Target: Glutaredoxin family protein, from Actinomycetes bacterium

Target sequence: MRAVNDLPASRVQLIGKPECHLCDEAREVVQMVCDEMNVAFLERSILDDPDLYDEYWERIPVVLVDERVLEFWRINPERLRGALS

Starting binder sequence, 93 residues: QSREFTILIEDDDGNTYTLMILVEEEGDEYFAQARLLYKDKKKKYIPADFELEFDEDLNIIDESVDDLTGEGEFPSGLSIEDLIAMIDLAVQQ

Predicted complex (target, then binder):
Amino acid sequence: MRAVNDLPASRVQLIGKPECHLCDEAREVVQMVCDEMNVAFLERSILDDPDLYDEYWERIPVVLVDERVLEFWRINPERLRGALS
Amino acid sequence: QSREFTILIEDDDGNTYTLMILVEEEGDEYFAQARLLYKDKKKKYIPADFELEFDEDLNIIDESVDDLTGEGEFPSGLSIEDLIAMIDLAVQQ
């Protein structure tokens, strides 16, 4: 199989904003689990994209796995581990 | 097992807030997370977040409030306890 110039897609996205302490707490959990599972995550801010803002402002922080909402507000590390297994 | 509820709340000045509630069951315990939201044509903010823990008989055994002040106002004429009572009532339903 020939190598393709694909960047690995991050399975995990954390959607939040700056100056958000629940987002900071969620990042700690996401970082810990992703480090354990050797998986990268992508962090996005609702302030950078009006469509993200319209969709997620009420629920930040939001964790997506494989482009589906897994959890919002407070993130359960065991559920995140389960979703990445 | 999760349930979502939304309650519209009017304060003494006629401002309308939305209280979003997520209830999750884990074993014999229940957990409620709630977010108070304000939105009008000019501004959007979150005056408070709540976490409540219930025993198997739906009695509150722990509660925590996170005040997100600095970004808006709290509903006039309402207290944190009033909002906790509303969350409790929704969970009892």
């Amino acid at each position: 199989m020939r190598a393709v110039n694909d960047l690995p897609a991050s399975r995990v996205q954390l959607i939040g904003k700056p100056e958000c302490h629940l987002c900071d707490e969620a990042r700690e959990v996401v970082q810990m689990v992703c480090d354990e599972m050797n998986v990268a995550f992508l962090e996005r801010s609702i302030l950078d994209d009006p469509d993200l803002y319209d969709e997620y402002w009420e629920r930040i922080p939001v964790v997506l796995v494989d482009e589906r909402v897994l959890e919002f507000w407070r993130i359960n590390p065991e559920r995140l581990r389960g979703a990445l297994s | 097992q999760s349930r979502e509820f939304t309650i519209l709340i009017e304060d003494d000045d006629g401002n309308t807030y939305t209280l979003m509630i997520l209830v999750e069951e884990e074993g014999d315990e229940y957990f409620a997370q709630a977010r108070l939201l304000y939105k009008d044509k000019k501004k959007k903010y979150i005056p408070a977040d709540f976490e409540l823990e219930f025993d198997e008989d739906l009695n509150i055994i722990d509660e925590s409030v996170d005040d997100l002040t600095g970004e808006g106002e709290f509903p006039s004429g309402l207290s944190i306890e009033d909002l906790i009572a509303m969350i409790d009532l929704a969970v009892q339903q």

All structures, contacts and binding outcomes below were computed, and no laboratory measurement of affinity stands behind them.

## Candidate 1: L37->F and L68->M

The first candidate carried two replacements in the binder. L37, on strand 3, packed against W57 and E58 of the target. L68, in a loop, had no steady contact with the target. Both replacements kept the side chains hydrophobic, with F37 bulkier and aromatic.

With L37->F and L68->M, the predicted association of the binder with the target seemed to deteriorate markedly, and the starting design remained the working design. The model gave no reliable placement of the binder, so the new contacts could not be read. Extra bulk at position 37 may have been hard to accommodate, but the pair was not separated.

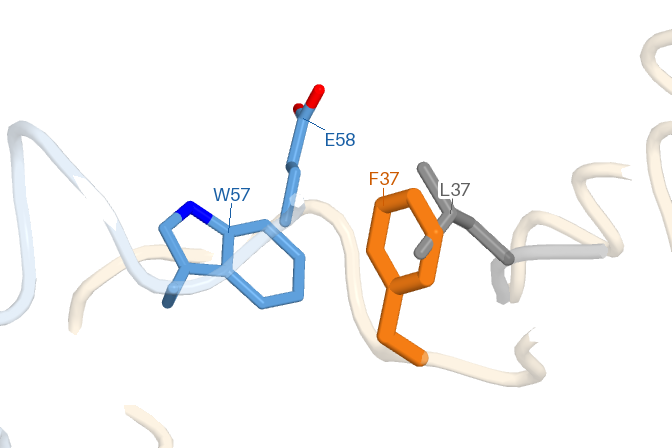
Close-up of L37->F near target W57 and E58, with the old side chain in gray, the new one in orange and the target's residues in blue. Throughout, dashed lines are the polar contacts of just the one model drawn; the description keeps to bonds found in a majority of the models.

## Candidate 2: L22->V and L37->G

Two strand positions were changed together. Binder L22, on strand 2, packed on target F72, and L37 again supplied the contact with target W57 and E58. Valine shortened the first side chain, while glycine removed the second altogether.

Predicted affinity after L22->V and L37->G stood far below that of the working design, which was left unchanged. Again no dependable pose emerged. Loss of the hydrophobic side chain at position 37 is a plausible cause, though the smaller residue at position 22 could have contributed.

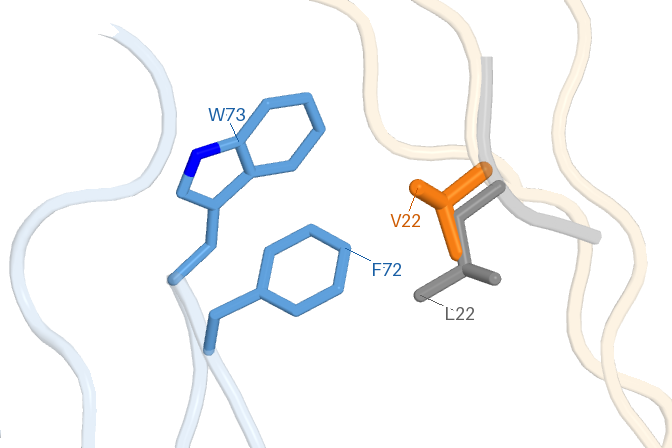
Close-up of L22->V, with target F72 and W73 drawn.

## Candidate 3: S2->K

This candidate had a single replacement. S2 sat in a loop near the binder's N-terminus and made no steady contact with the target. Lysine brought a long, positively charged side chain to the same place.

With S2->K, the binder was predicted to grip the target better, and K2 was carried forward. The new side chain formed a salt bridge with target E71, although it also lay near the like-charged R79. The likely reason is that the attraction to E71 outweighed the repulsion from R79.

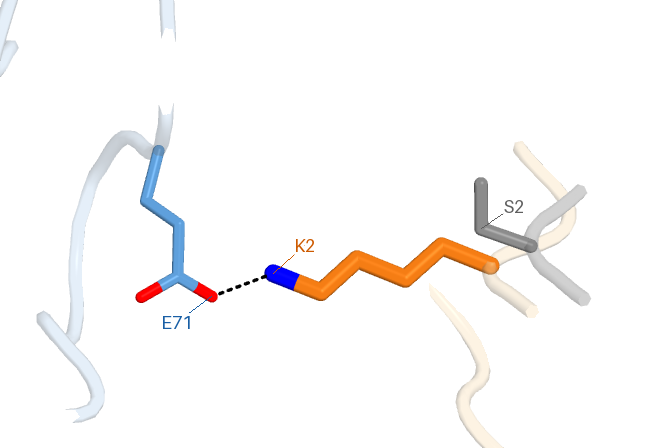
Close-up of S2->K, with target E71 drawn.

## Candidate 4: M20->L

M20, on strand 2 of the binder, packed on target W73. Leucine kept the position hydrophobic but replaced a long, flexible side chain with a branched one.

The model indicated that M20->L weakened the interface with the target, so M20 was retained. L20 still packed on W73, and the listed contacts therefore do not explain the decline. A less favorable fit of the branched side chain against the tryptophan is possible.

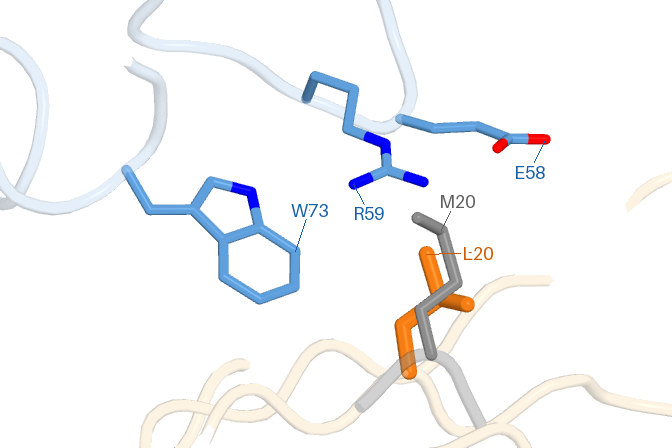
Close-up of M20->L, with target E58, R59 and W73 drawn.

## Candidate 5: Q33->V and K44->R

Q33, on strand 3, packed on target W73 and R74 and used its side chain to hydrogen-bond to the backbone of R74. K44, in a loop, packed on target Y53 and W57 and formed a salt bridge with D54. The replacements made position 33 hydrophobic and kept the positive charge at position 44.

With Q33->V and K44->R, the association of the binder with the target seemed, by prediction, to improve, and both replacements entered the working design. V33 gave up the hydrogen bond but packed on target L22 as well as W73 and R74. R44 kept the earlier contacts and added a hydrogen bond from its own backbone to Y53. Elsewhere, binder E24 and E26 gained salt bridges with target R74, and F31 packed on it, while E4 lost its salt bridge with R59 and E51 its salt bridge with R74. The added hydrophobic contact at position 33 may have helped, but the two replacements were not tested apart.

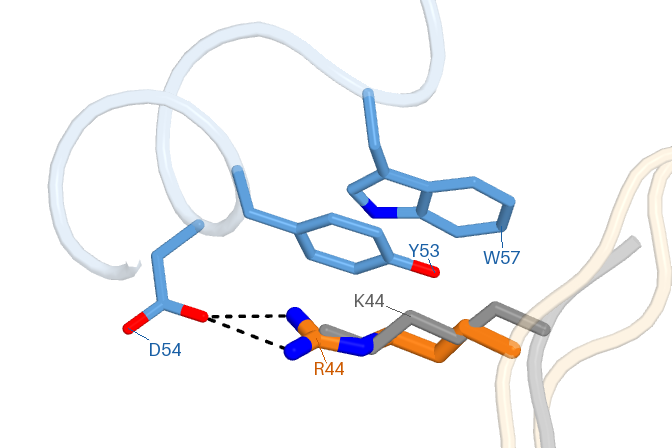
Close-up of K44->R, with target Y53, D54 and W57 drawn.

## Candidate 6: Y45->E and D66->Y

Y45, in a loop, made only marginal contact with target W57. D66, on strand 5, packed on target H21, and its side chain hydrogen-bonded to the H21 backbone. Glutamate added a negative charge at the first position, and tyrosine replaced a charge with an aromatic ring at the second.

Predicted affinity after Y45->E and D66->Y stood level with that of the working design, and neither replacement was carried forward. E45 touched W57 as lightly as before. Y66 still packed on H21 but lost the hydrogen bond. Packing by the larger aromatic ring may have offset that loss.

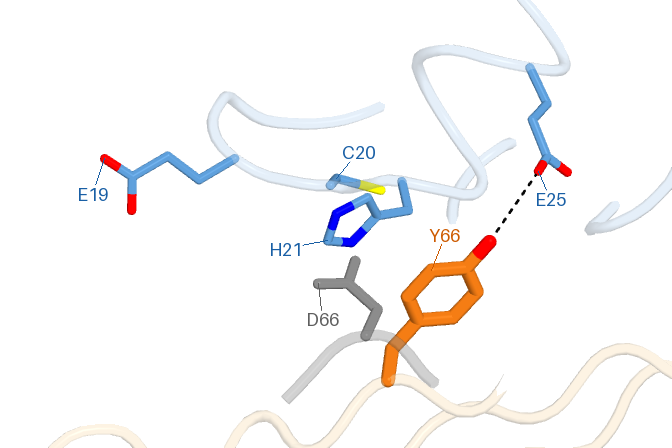
Close-up of D66->Y, with target E19, C20, H21 and E25 drawn.

## Candidate 7: V33->I and E71->D

V33 packed on target L22, W73 and R74. The binder's own E71, in a loop, formed a salt bridge with target K17. Isoleucine was slightly larger than valine, and aspartate was one carbon shorter than glutamate.

With V33->I and E71->D, the binder was predicted to grip the target about the same, so the working design did not change. I33 kept all three packing contacts, whereas D71 made no steady contact. The shorter acid probably no longer reached K17, a loss that appeared to matter little here.

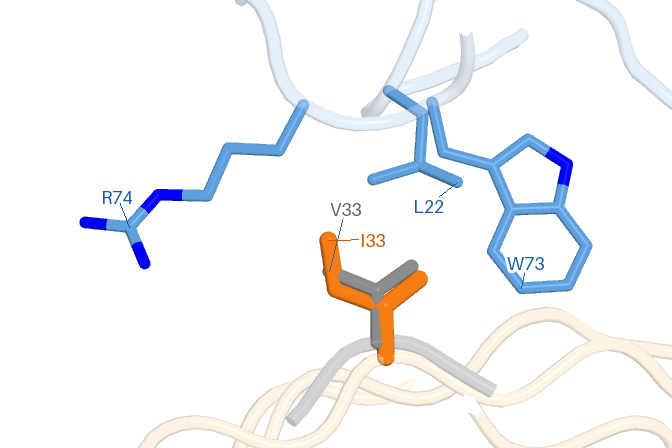
Close-up of V33->I, with target L22, W73 and R74 drawn.

## Candidate 8: F31->V and Y45->E

F31, on strand 3, packed on target R74, and Y45 lay at the fringe of the contact with W57. Valine removed the aromatic ring at position 31, while glutamate reappeared at position 45.

The model indicated that F31->V and Y45->E weakened the interface with the target, and the working design kept F31 and Y45. V31 still packed on R74, and E45 still grazed W57. Binder E51 gained a salt bridge with R74 but lost its packing on target L22. The smaller, non-aromatic side chain at position 31 may have covered R74 less well. Y45->E had held level in its earlier pairing, which makes it the less likely cause, but not an excluded one.

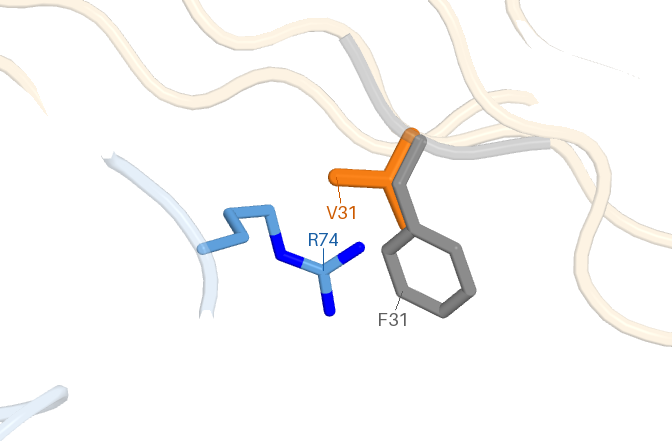
Close-up of F31->V, with target R74 drawn.

## Candidate 9: Y38->K and R44->E

Y38, in a loop, made slight contact with target W57. R44 packed on Y53 and W57, formed a salt bridge with D54 and hydrogen-bonded through its backbone to Y53. Lysine introduced a positive charge at position 38, while glutamate reversed the charge at position 44.

With Y38->K and R44->E, the predicted association of the binder with the target seemed to deteriorate, and neither replacement was retained. E44 kept the backbone hydrogen bond and the packing on W57 but lost the salt bridge with D54 and the packing on Y53. Binder K39 gained a salt bridge with target E58. Placing a negative charge near D54 was probably unfavorable, although Y38->K may have contributed.

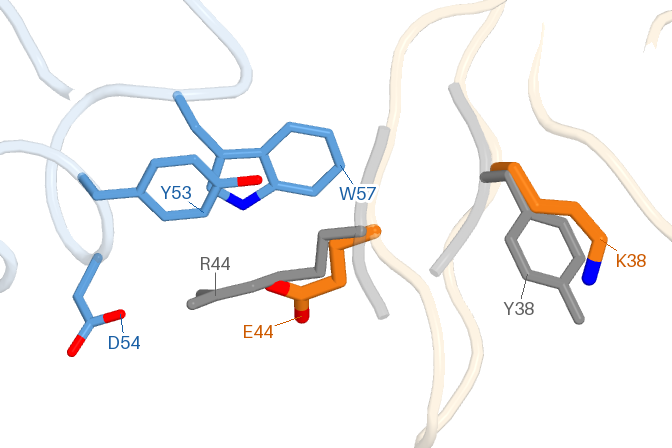
Close-up of R44->E and Y38->K, with target Y53, D54 and W57 drawn.

## Candidate 10: L22->Q and D66->Y

In the working design, binder L22 packed on target W73, while D66 packed on H21 and hydrogen-bonded to its backbone. Glutamine made position 22 polar, and tyrosine was placed again at position 66.

Predicted affinity after L22->Q and D66->Y stood above that of the working design, and both replacements were carried forward. Q22 packed on F72 as well as W73. Y66 kept its packing on H21 without the hydrogen bond. The side chain of K2 gained a hydrogen bond to the R74 backbone, while R44 lost its backbone hydrogen bond to Y53. The broader packing of Q22 may account for the gain, but its share was not isolated from that of Y66.

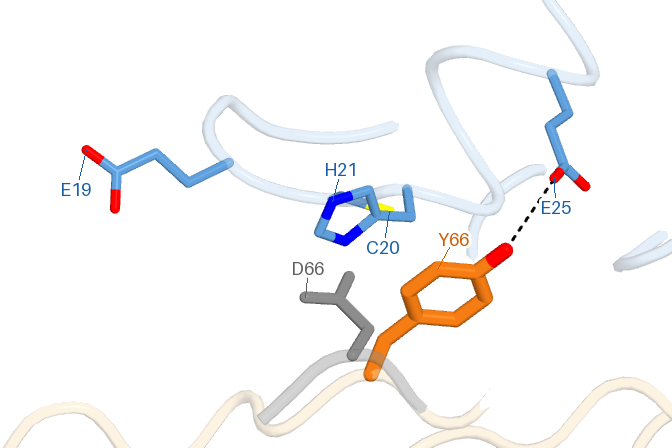
Close-up of D66->Y, with target E19, C20, H21 and E25 drawn.

## Candidate 11: V33->I and Y45->L

V33 packed on target L22, W73 and R74, and Y45 still made only marginal contact with W57. Both replacements were hydrophobic, with leucine removing the aromatic ring at position 45.

With V33->I and Y45->L, the binder was predicted to grip the target about the same, and the working design stood. I33 preserved the three packing contacts, L45 remained at the edge of W57, and R44 regained its backbone hydrogen bond to Y53. Isoleucine probably filled much the same space as valine.

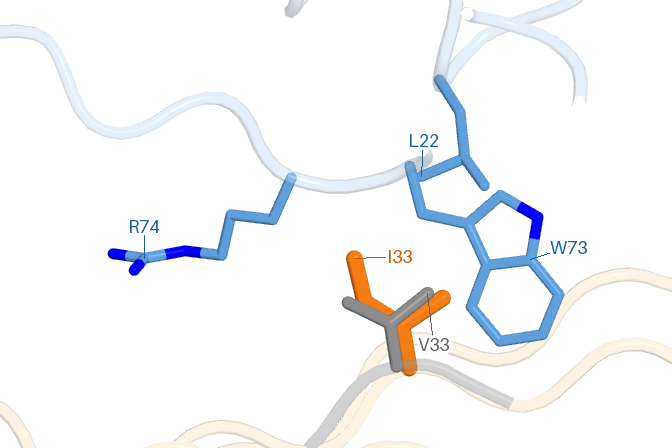
Close-up of V33->I, with target L22, W73 and R74 drawn.

## Candidate 12: Y38->W

Y38 was replaced alone. It lay in a loop and made slight contact with target W57. Tryptophan kept the position aromatic but was larger.

The model indicated that Y38->W weakened the interface with the target, so Y38 remained. W38 touched W57 no more than tyrosine had, and R44 regained its backbone hydrogen bond to Y53. These contacts do not explain the decline.

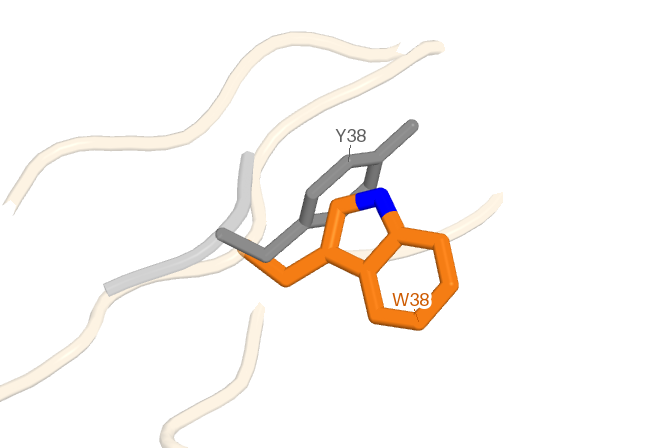
Close-up of Y38->W, where no target residue lies close enough to be drawn.

## Candidate 13: V33->F

V33 was again the strand residue packed on target L22, W73 and R74. Phenylalanine offered a much larger, aromatic side chain.

With V33->F, the predicted association of the binder with the target seemed to deteriorate, and V33 was retained. F33 packed on L22 and W73 but not on R74, and binder D49 and E51 both lost their packing on L22. The ring was probably too bulky for this site, which had accepted isoleucine.

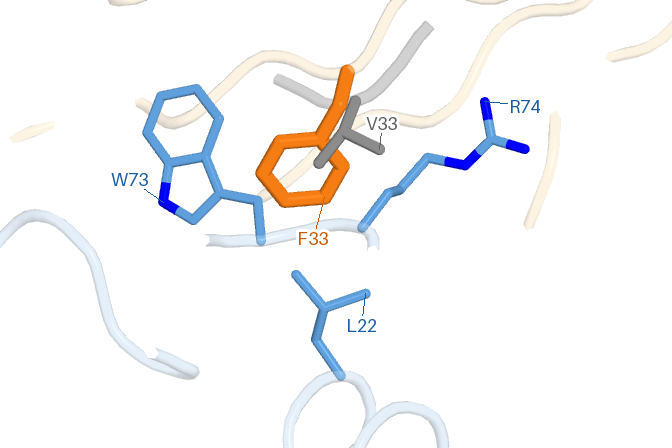
Close-up of V33->F, with target L22, W73 and R74 drawn.

## Candidate 14: Y66->I

Y66, on strand 5, packed on target H21. Isoleucine kept the position hydrophobic but removed the ring and its hydroxyl group.

Predicted affinity after Y66->I stood level with that of the working design, which kept Y66. I66 also packed on H21, suggesting that this contact did not depend on an aromatic side chain.

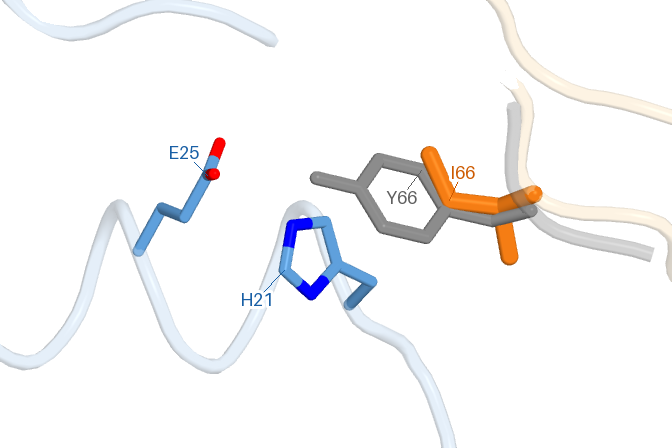
Close-up of Y66->I, with target H21 and E25 drawn.

## Candidate 15: F31->Y

F31 packed on target R74. Tyrosine preserved the aromatic ring and added a hydroxyl group.

With F31->Y, the binder was predicted to grip the target about the same, and F31 stayed in place. Y31 maintained the packing on R74, probably because the ring was conserved.

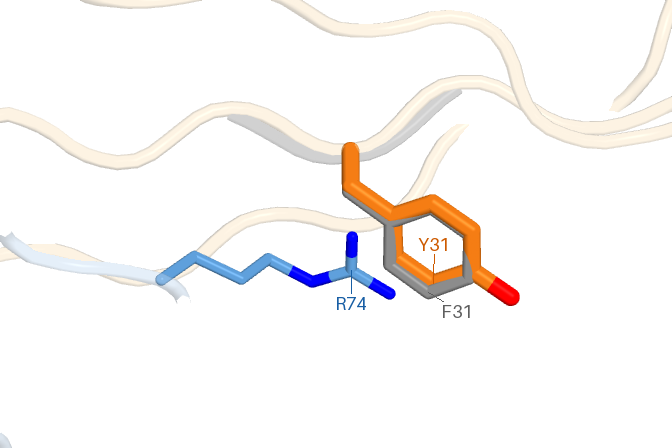
Close-up of F31->Y, with target R74 drawn.

## Candidate 16: L37->I and D49->G

L37 packed on target W57 and E58, and D49, on strand 4, packed on target L22. Isoleucine moved the branch point of the first side chain closer to the backbone, while glycine removed the second side chain.

The model indicated that L37->I and D49->G greatly weakened the interface with the target, and neither was adopted. I37 still packed on W57 and E58, but G49 made no steady contact and V33 lost its packing on L22. Reduced coverage of L22 may have contributed, although the change in shape at position 37 could not be ruled out.

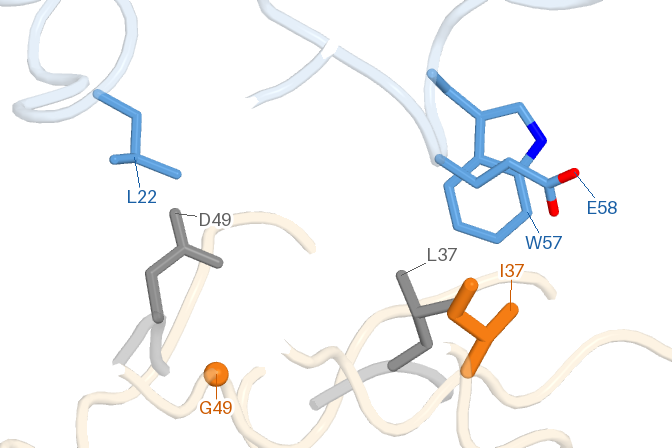
Close-up of L37->I and D49->G, with target L22, W57 and E58 drawn.

## Final design

The best design overall was the one reached with candidate 10. It combined S2->K, L22->Q, Q33->V, K44->R and D66->Y, and its predicted binding was far better than that of the starting design.

Final binder sequence: QKREFTILIEDDDGNTYTLMIQVEEEGDEYFAVARLLYKDKKKRYIPADFELEFDEDLNIIDESVYDLTGEGEFPSGLSIEDLIAMIDLAVQQ

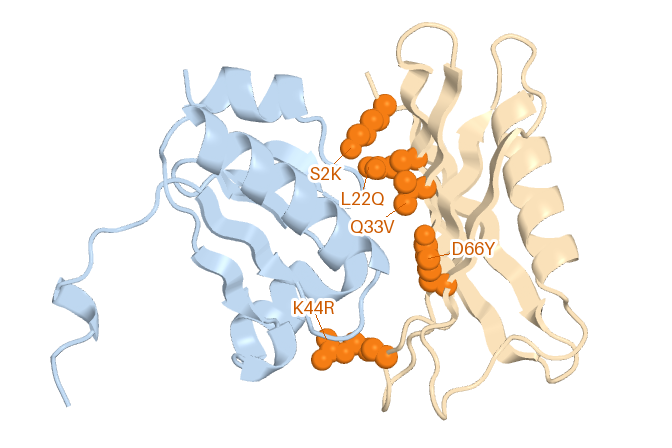
The whole final complex, with the target in pale blue, the binder in pale orange and the side chains that differ from the start shown as orange spheres.

## What this target wants from a binder

The predictions favored hydrophobic side chains of specific size over the target's W57 and W73, surrounded by charges that matched their partners. At position 37, leucine against W57 and E58 was the safest choice: phenylalanine, glycine and isoleucine all appeared in much weaker candidates, though each came with a second replacement. At position 20, methionine was favored over leucine against W73. Position 33 suited valine or isoleucine beside L22, W73 and R74, but not phenylalanine.

Position 31 favored an aromatic residue against R74, with phenylalanine and tyrosine equivalent; valine looked poorer, but only in a pair. Position 22 appeared to accept glutamine beside F72 and W73, a gain shared with D66->Y.

Among the charged positions, lysine at position 2 was supported by a test of its own, opposite E71. A positive residue at position 44 suited D54, and glutamate there is best avoided, with the caution that it was tested alongside Y38->K. Binder E24 and E26 faced R74, and E24 also R79, while the R35 side chain hydrogen-bonded to the backbone of E58 and I60. These three were never varied, so their importance is inferred from contacts alone.

Tyrosine at position 38 is worth keeping, since tryptophan was worse for reasons the contacts did not show. Position 66 was more forgiving, with tyrosine and isoleucine equivalent against H21, and position 45 seemed similarly tolerant. Effort is better spent on preserving the packing around W57, W73 and L22 than on those edge positions.